# Fitting a minibinder to a mixed surface on an enoyl-CoA hydratase

A site with exposed leucines among charged and polar groups poses a double problem: a partner must cover the hydrocarbon while compensating the polar groups for the water they lose. A 65-residue minibinder faced such a site on the (R)-specific enoyl-CoA hydratase from Bacillota. Every structure and outcome here was computed, with no affinity measurement behind it.

Target sequence: MIGKRRPLGKSLYDIKIGDTCSRTTRMNDRDLLLYLGLTDDANPLYLQHDYASLTPYKQPIVPSVMLYGMVSSLVSMELPGPGSHIIHHEMVFPRAVYHNSEVDISLEVIAIDESNQCLAMNVLAKDEEGEVVLNGKLYVTPAHKPNTLTAQSLENFF

Starting binder: GPFTRRQWRRLERAIREIARLGEGLVAAILDKLVVDSRDSPSNLDHVLTMAENAYEESARRARAQ

In silico complex, binder last:
């Protein structure tokens, strides 16, 4: 906790079809090691050059779930931002991501569902050569606003 | 070819420096990977690459604080 006021992300009414955000991130080896420690996922395709060299990939690759984790971070920190929750995702991973490479991740709002209080977004990630490494859709509930009495009390502090 | 004495010293140094930066979990995971990779020079070379890349990122994070 950094000790500052932490604003909630956008509510559904602050979000419009066509809203976008993007982030360039490196799939670095420190994070991959932490993923191994967290999940015990020691898949030789992710870690062992002697195995990976026998596959069409030729060298170890990044677990697809780590790439999804970076997508999830972009949703929960930027669009719609803090307090939001991904309730459904559909993803394909057409090409592998190699260790310590950069990916560009972008989101675009494509639908707003007021009755279910959620939104849909396209997600796209590309490697340094511009090739698609992740393509899919997300369904997200944005931050929940406090009720009237609680909200008025909290706002008086800011 | 075989994993050289110079490469072993680099690997040991990277792991030690990660731990010194306060990232003992990362260092411990690397130690485990060294054990698991000890019979394969190509696997050890990859572990060395990961260790040095992880050190660079850990150092970057420490400077940003």
């Amino acid at each position: 906790m950094i000790g500052k006021r932490r604003p909630l992300g956008k509510s559904l009414y602050d979000i419009k079809i066509g809203d976008t955000c993007s982030r360039t991130t490196r799939m670095n080896d420190r994070d991959l090691l932490l993923y191994l420690g967290l999940t015990d996922d020691a898949n030789p395709l992710y870690l062992q050059h002697d195995y990976a060299s026998l596959t069409p990939y030729k060298q170890p690759i990044v677990p697809s779930v780590m790439l999804y984790g970076m997508v999830s971070s972009l949703v929960s920190m930027e669009l719609p931002g803090p307090g939001s929750h991904i309730i459904h995702h559909e993803m394909v991973f057409p090409r592998a991501v190699y260790h310590n490479s950069e990916v560009d991740i972008s989101l675009e709002v494509i639908a707003i569902d007021e009755s279910n209080q959620c939104l849909a977004m396209n997600v796209l990630a590309k490697d340094e050569e511009g090739e698609v490494v992740l393509n899919g859709k997300l369904y997200v509930t944005p931050a929940h606003k406090p009720n009237t009495l609680t909200a008025q009390s909290l706002e008086n502090f800011f | 070819g075989p994993f050289t004495r110079r490469q072993w010293r680099r690997l040991e140094r990277a792991i030690r420096e990660i731990a010194r930066l306060g990232e003992g979990l990362v260092a411990a995971i690397l130690d485990k990977l060294v054990v698991d990779s000890r019979d394969s020079p190509s696997n050890l070379d990859h572990v060395l690459t990961m260790a040095e890349n992880a050190y660079e990122e850990s150092a970057r994070r420490a400077r940003a604080q």

In the starting model, binder helix 2 lay across target L33, L34 and L36, while helix 3 ran from target D50 past H99 to R30. Each step made replacements in the template, the best binder so far, and was compared with it.

## 1. S40->N

Binder loop residue S40 hydrogen-bonded to target D50. With asparagine, predicted binding was improved, and the variant became the template. N40 kept the bond and also rested against D50, so its longer side chain probably fitted more closely.

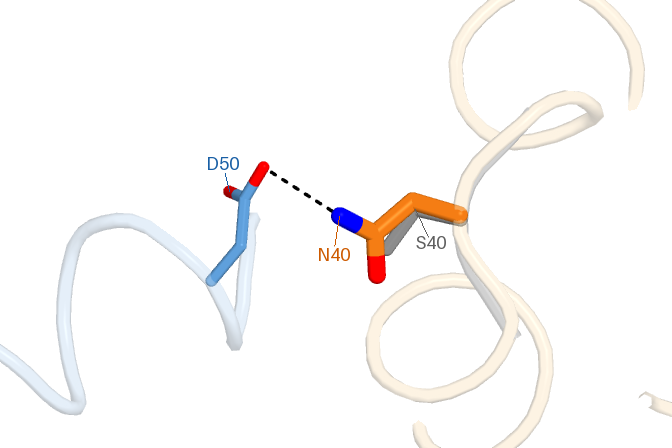
Binder S40->N is shown beside target D50, with the old side chain gray, the new one orange and target residues blue. Only one of the repeated predictions is pictured each time, with dashes for its possible hydrogen bonds; the text goes by what most predictions agree on, which may be fewer bonds.

## 2. M50->H and R61->K

Binder M50 touched target D29, L33 and H99, while binder R61 lay against the like-charged target R30 and paired with D31. Predicted affinity decreased sharply. No reliable complex emerged; losing a flexible, nonpolar methionine may have mattered, but the two effects could not be separated.

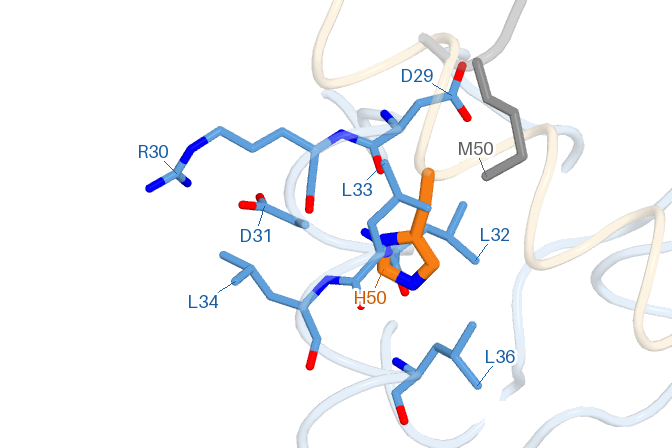
Binder M50->H is overlaid on the earlier pose, near target D29, R30 and L33.

## 3. N43->D

In helix 3, binder N43 contacted target Q48 and hydrogen-bonded to the D50 side chain and the backbone of H49 and D50. Aspartate came out far behind in the prediction. The binder could not be placed with confidence, plausibly because a hydrogen-bond donor had become a negative charge facing D50.

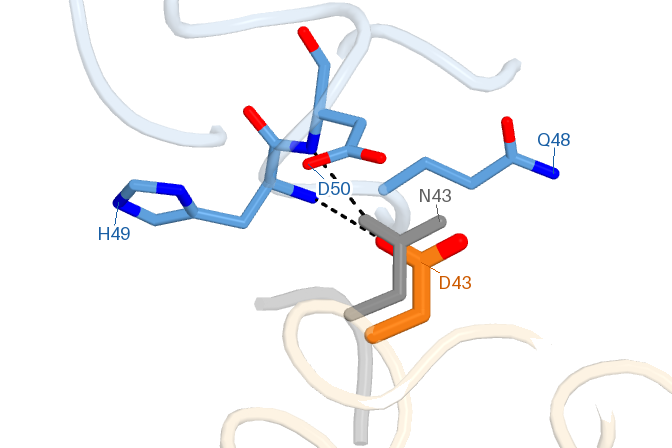
Binder N43->D is shown with target Q48, H49 and D50.

## 4. D36->Q and R61->P

Binder D36, in helix 2, had no steady partner, whereas R61, in helix 3, met target R30 and D31. Predicted binding was greatly reduced, leaving the pose uncertain. Proline could have disrupted the helix as well as removing a salt bridge, though neither replacement was tested alone.

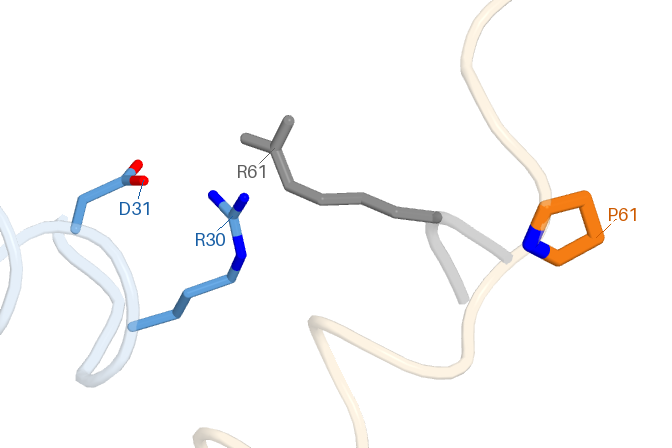
Binder R61->P appears beside target R30 and D31.

## 5. N40->S and H46->Y

Binder N40 bonded to target D50; binder H46, in helix 3, touched target P60 and bonded to H99. The pair came out ahead in the prediction and was carried forward.

S40 retained its hydrogen bond, and Y46 kept the histidine's contacts while reaching target H49. Binder S42 gained a bond to H49, although binder L33 left target L36 and binder N53 left target N100. Since serine restored the starting residue, the gain over the start belonged to tyrosine, whose larger ring probably covered this patch better.

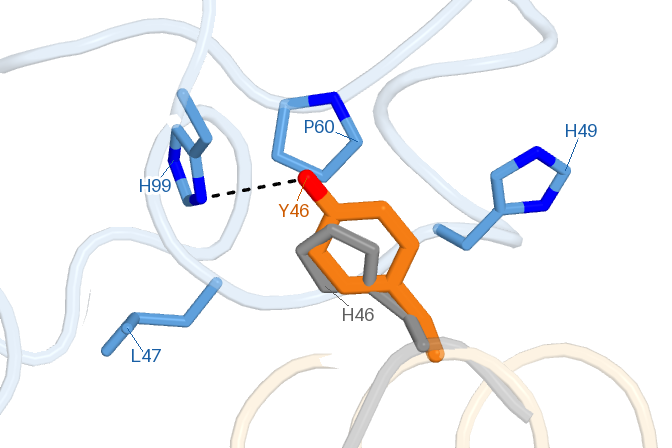
Binder H46->Y is shown among target L47, H49, P60 and H99.

## 6. I29->A

Binder I29, in helix 2, lay against target L33, L36 and G37. Predicted affinity increased greatly, giving a new template. Alanine touched only target L33, but binder V26 now reached that leucine too, and binder K32 formed a salt bridge with target D40. Binder E23 and E57 lost packing against target R30 and N28, respectively. Removing a branched side chain apparently let the helix settle more favorably.

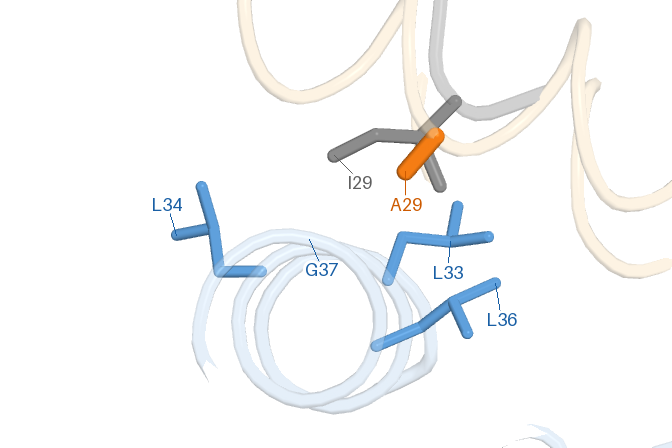
Binder I29->A appears with target L33, L34, L36 and G37.

## 7. E57->Y

In helix 3, binder E57 leaned on target R30. Tyrosine came out behind in the prediction, despite touching both R30 and target N28. The added contact may not have repaid the loss of negative charge near the arginine.

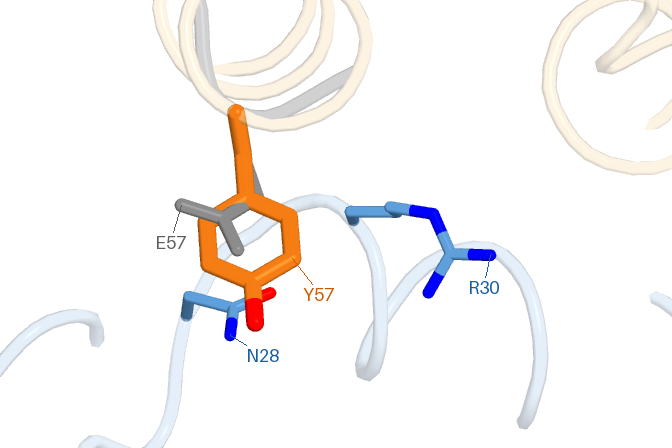
Binder E57->Y is shown beside target N28 and R30.

## 8. N43->H

Binder N43 now hydrogen-bonded to target Q48 as well as H49 and D50. Predicted binding was strongly reduced. Histidine still bonded to D50 but lost the bonds to Q48 and the target backbone, and binder S37, S40 and S42 lost theirs to the target. New contacts from binder Y46 to target L47 and binder E57 to target N28 did not compensate. The ring seemed too bulky for this network.

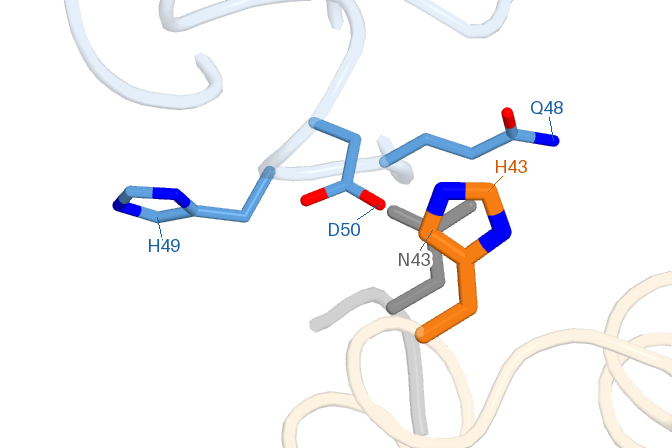
Binder N43->H appears with target Q48, H49 and D50.

## 9. L25->F and L33->F

In helix 2, binder L25 grazed target L34, and binder L33 contacted target L47. The variant fell far behind in the prediction, with no dependable binding geometry. Either rigid ring might have crowded the interface, despite preserving hydrophobic character.

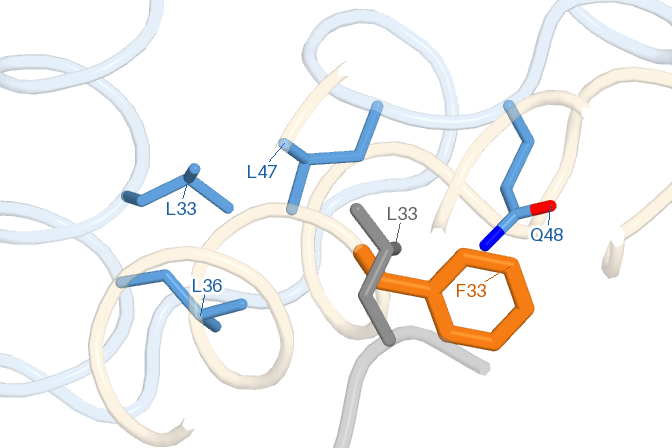
Binder L33->F is overlaid on the earlier pose, near target L33, L36, L47 and Q48.

## 10. L33->S and E57->Q

Binder L33 met target L47, and binder E57 met target R30. A large decrease in predicted affinity followed, and the complex became uncertain. A nonpolar contact and a complementary charge had been removed together, so either loss could have been responsible.

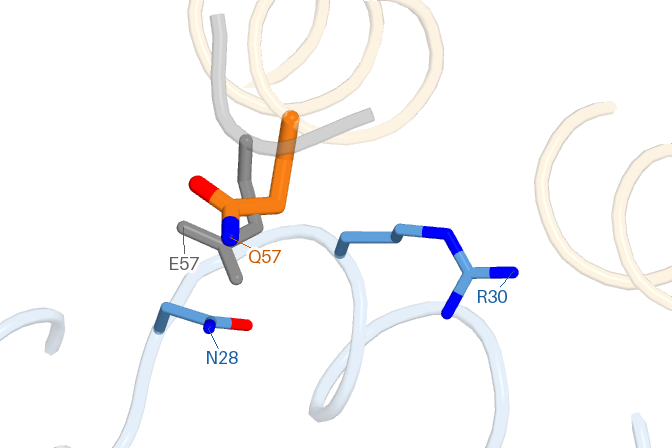
Binder E57->Q is shown with target N28 and R30.

## 11. M50->N

From the middle of helix 3, binder M50 reached target D29, L33 and H99. Predicted binding was severely reduced, and no trustworthy arrangement remained. Like histidine earlier, asparagine was more polar, suggesting that this position needed a long, pliable, nonpolar chain.

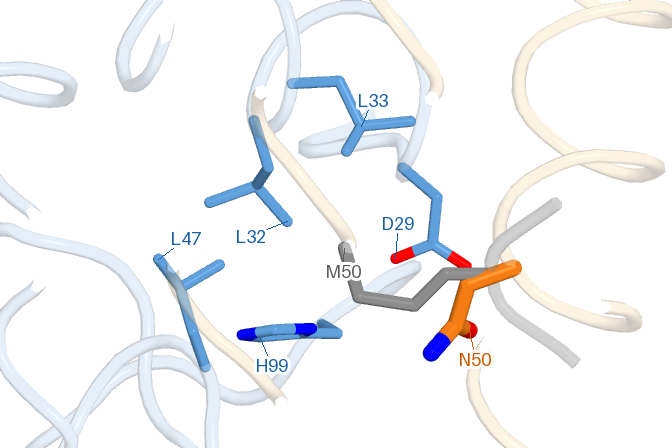
Binder M50->N is overlaid on the earlier pose, near target D29, L33 and H99.

## 12. S58->Y

Binder S58, in helix 3, only brushed target R30. With tyrosine, predicted affinity decreased steeply. The model offered no reliable contacts to explain this, although there may have been too little room for a ring.

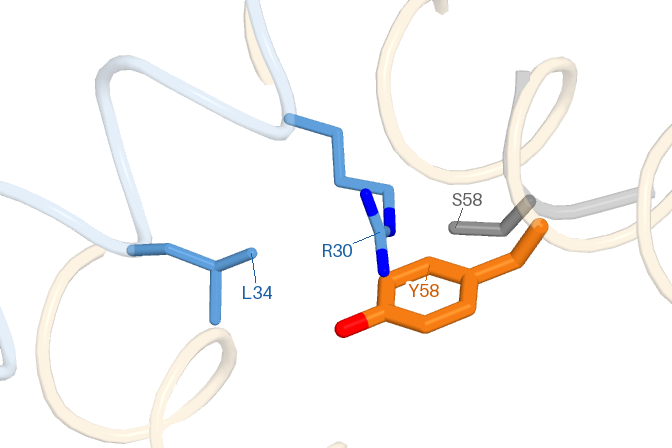
Binder S58->Y appears beside target R30 and L34.

## 13. E23->Y

Binder loop residue E23 formed a salt bridge with target R30. The replacement came out far behind in the prediction. Both Y23 and binder V26 now touched R30, but the ion pair was gone, implying that charge mattered more here than coverage.

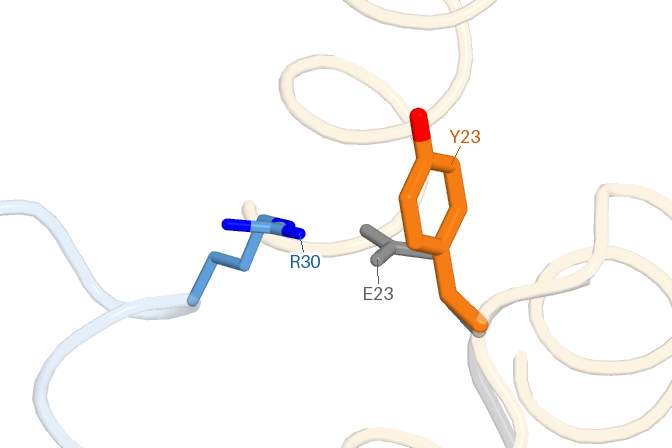
Binder E23->Y is shown with target R30.

## 14. L30->R

In helix 2, binder L30 rested on target L33. Arginine greatly reduced predicted binding and left the binder's placement unresolved. Burying a charge against leucine would probably have stripped away its water without supplying a partner.

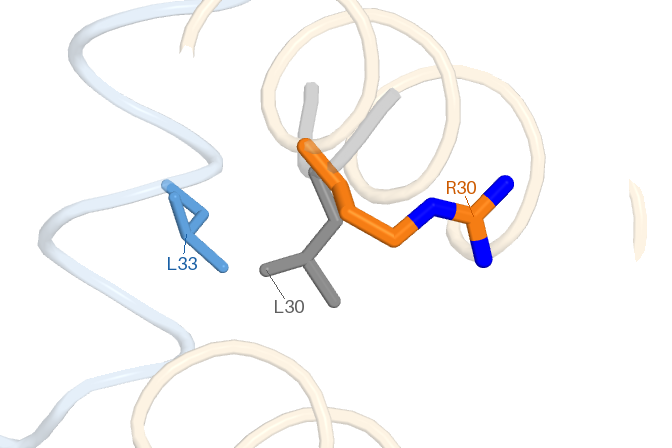
Binder L30->R appears beside target L33.

## 15. N53->S

Binder N53, in helix 3, touched and hydrogen-bonded to target D29. Predicted affinity decreased. Serine preserved both interactions, and binder E57 gained contact with target N28, so the contacts did not explain the loss.

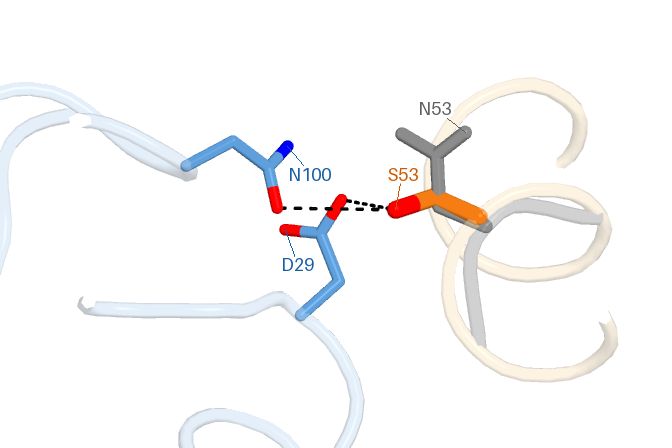
Binder N53->S is shown with target D29 and N100.

## 16. A29->S

Binder A29 contacted target L33. Predicted binding was essentially unchanged, and the template kept alanine. Serine touched target L33 and L36 and bonded to the backbone of L33 and G37, while binder L25 gained contact with target L34 and G37. Small size seemed the main requirement, with the new bonds perhaps only repaying the hydroxyl's lost water.

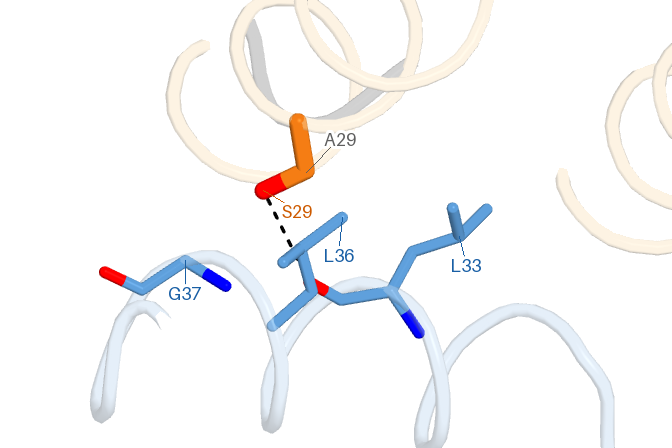
Binder A29->S appears with target L33, L36 and G37.

## 17. D36->R

Binder D36 made only glancing contact with target A42 and Q48. Arginine came out about level in the prediction and was not retained. It lay against A42 and bonded to Q48 through its own backbone. Tolerance of the reversed charge suggested a largely solvent-exposed position.

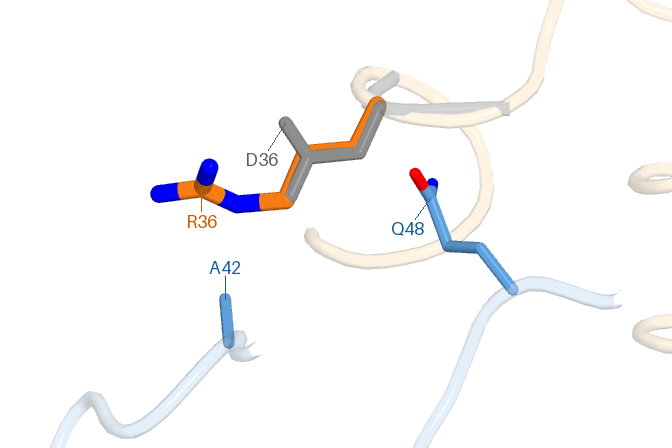
Binder D36->R is shown beside target A42 and Q48.

## The resulting binder

The best design overall came from step 6. It carried I29->A and H46->Y, had a confidently modelled interface, and stood far ahead of the start in predicted binding.

Final binder: GPFTRRQWRRLERAIREIARLGEGLVAAALDKLVVDSRDSPSNLDYVLTMAENAYEESARRARAQ

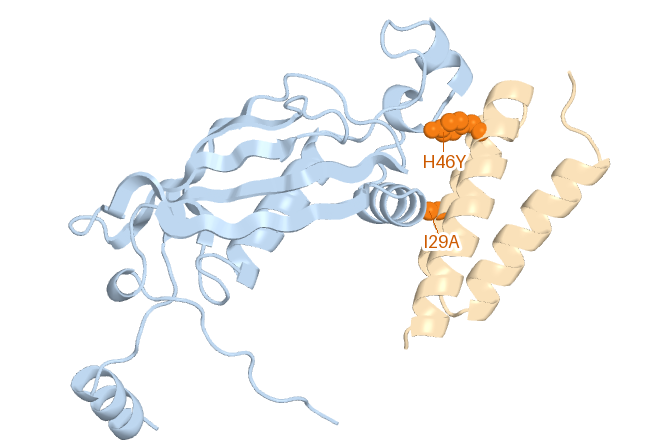
The final complex shows the target in pale blue and the binder in pale orange, with side chains changed from the start as orange spheres.

## What the target asked of a binder

The predictions favored a close nonpolar fit around target L33, supplied by binder V26, L30 and M50, with a small alanine or serine at position 29. Binder L33 covered target L47, and tyrosine at binder position 46 suited the patch formed by target H49, P60 and H99.

Around this center, they favored precise polar partners. Binder N43, supported by S37, S40 and S42, engaged target Q48 through D50; asparagine also served at position 40, though it was tried only alongside H46. Binder N53 was preferred to serine opposite target D29. Glutamates at binder positions 23 and 57 complemented target R30, and binder K32 paired with target D40.

The predictions disfavored bulk at binder positions 29 and 58, charge or polarity at 30 and 50, an acid or ring at 43, and tyrosine in place of either glutamate. Additional contacts alone did not ensure better predicted binding.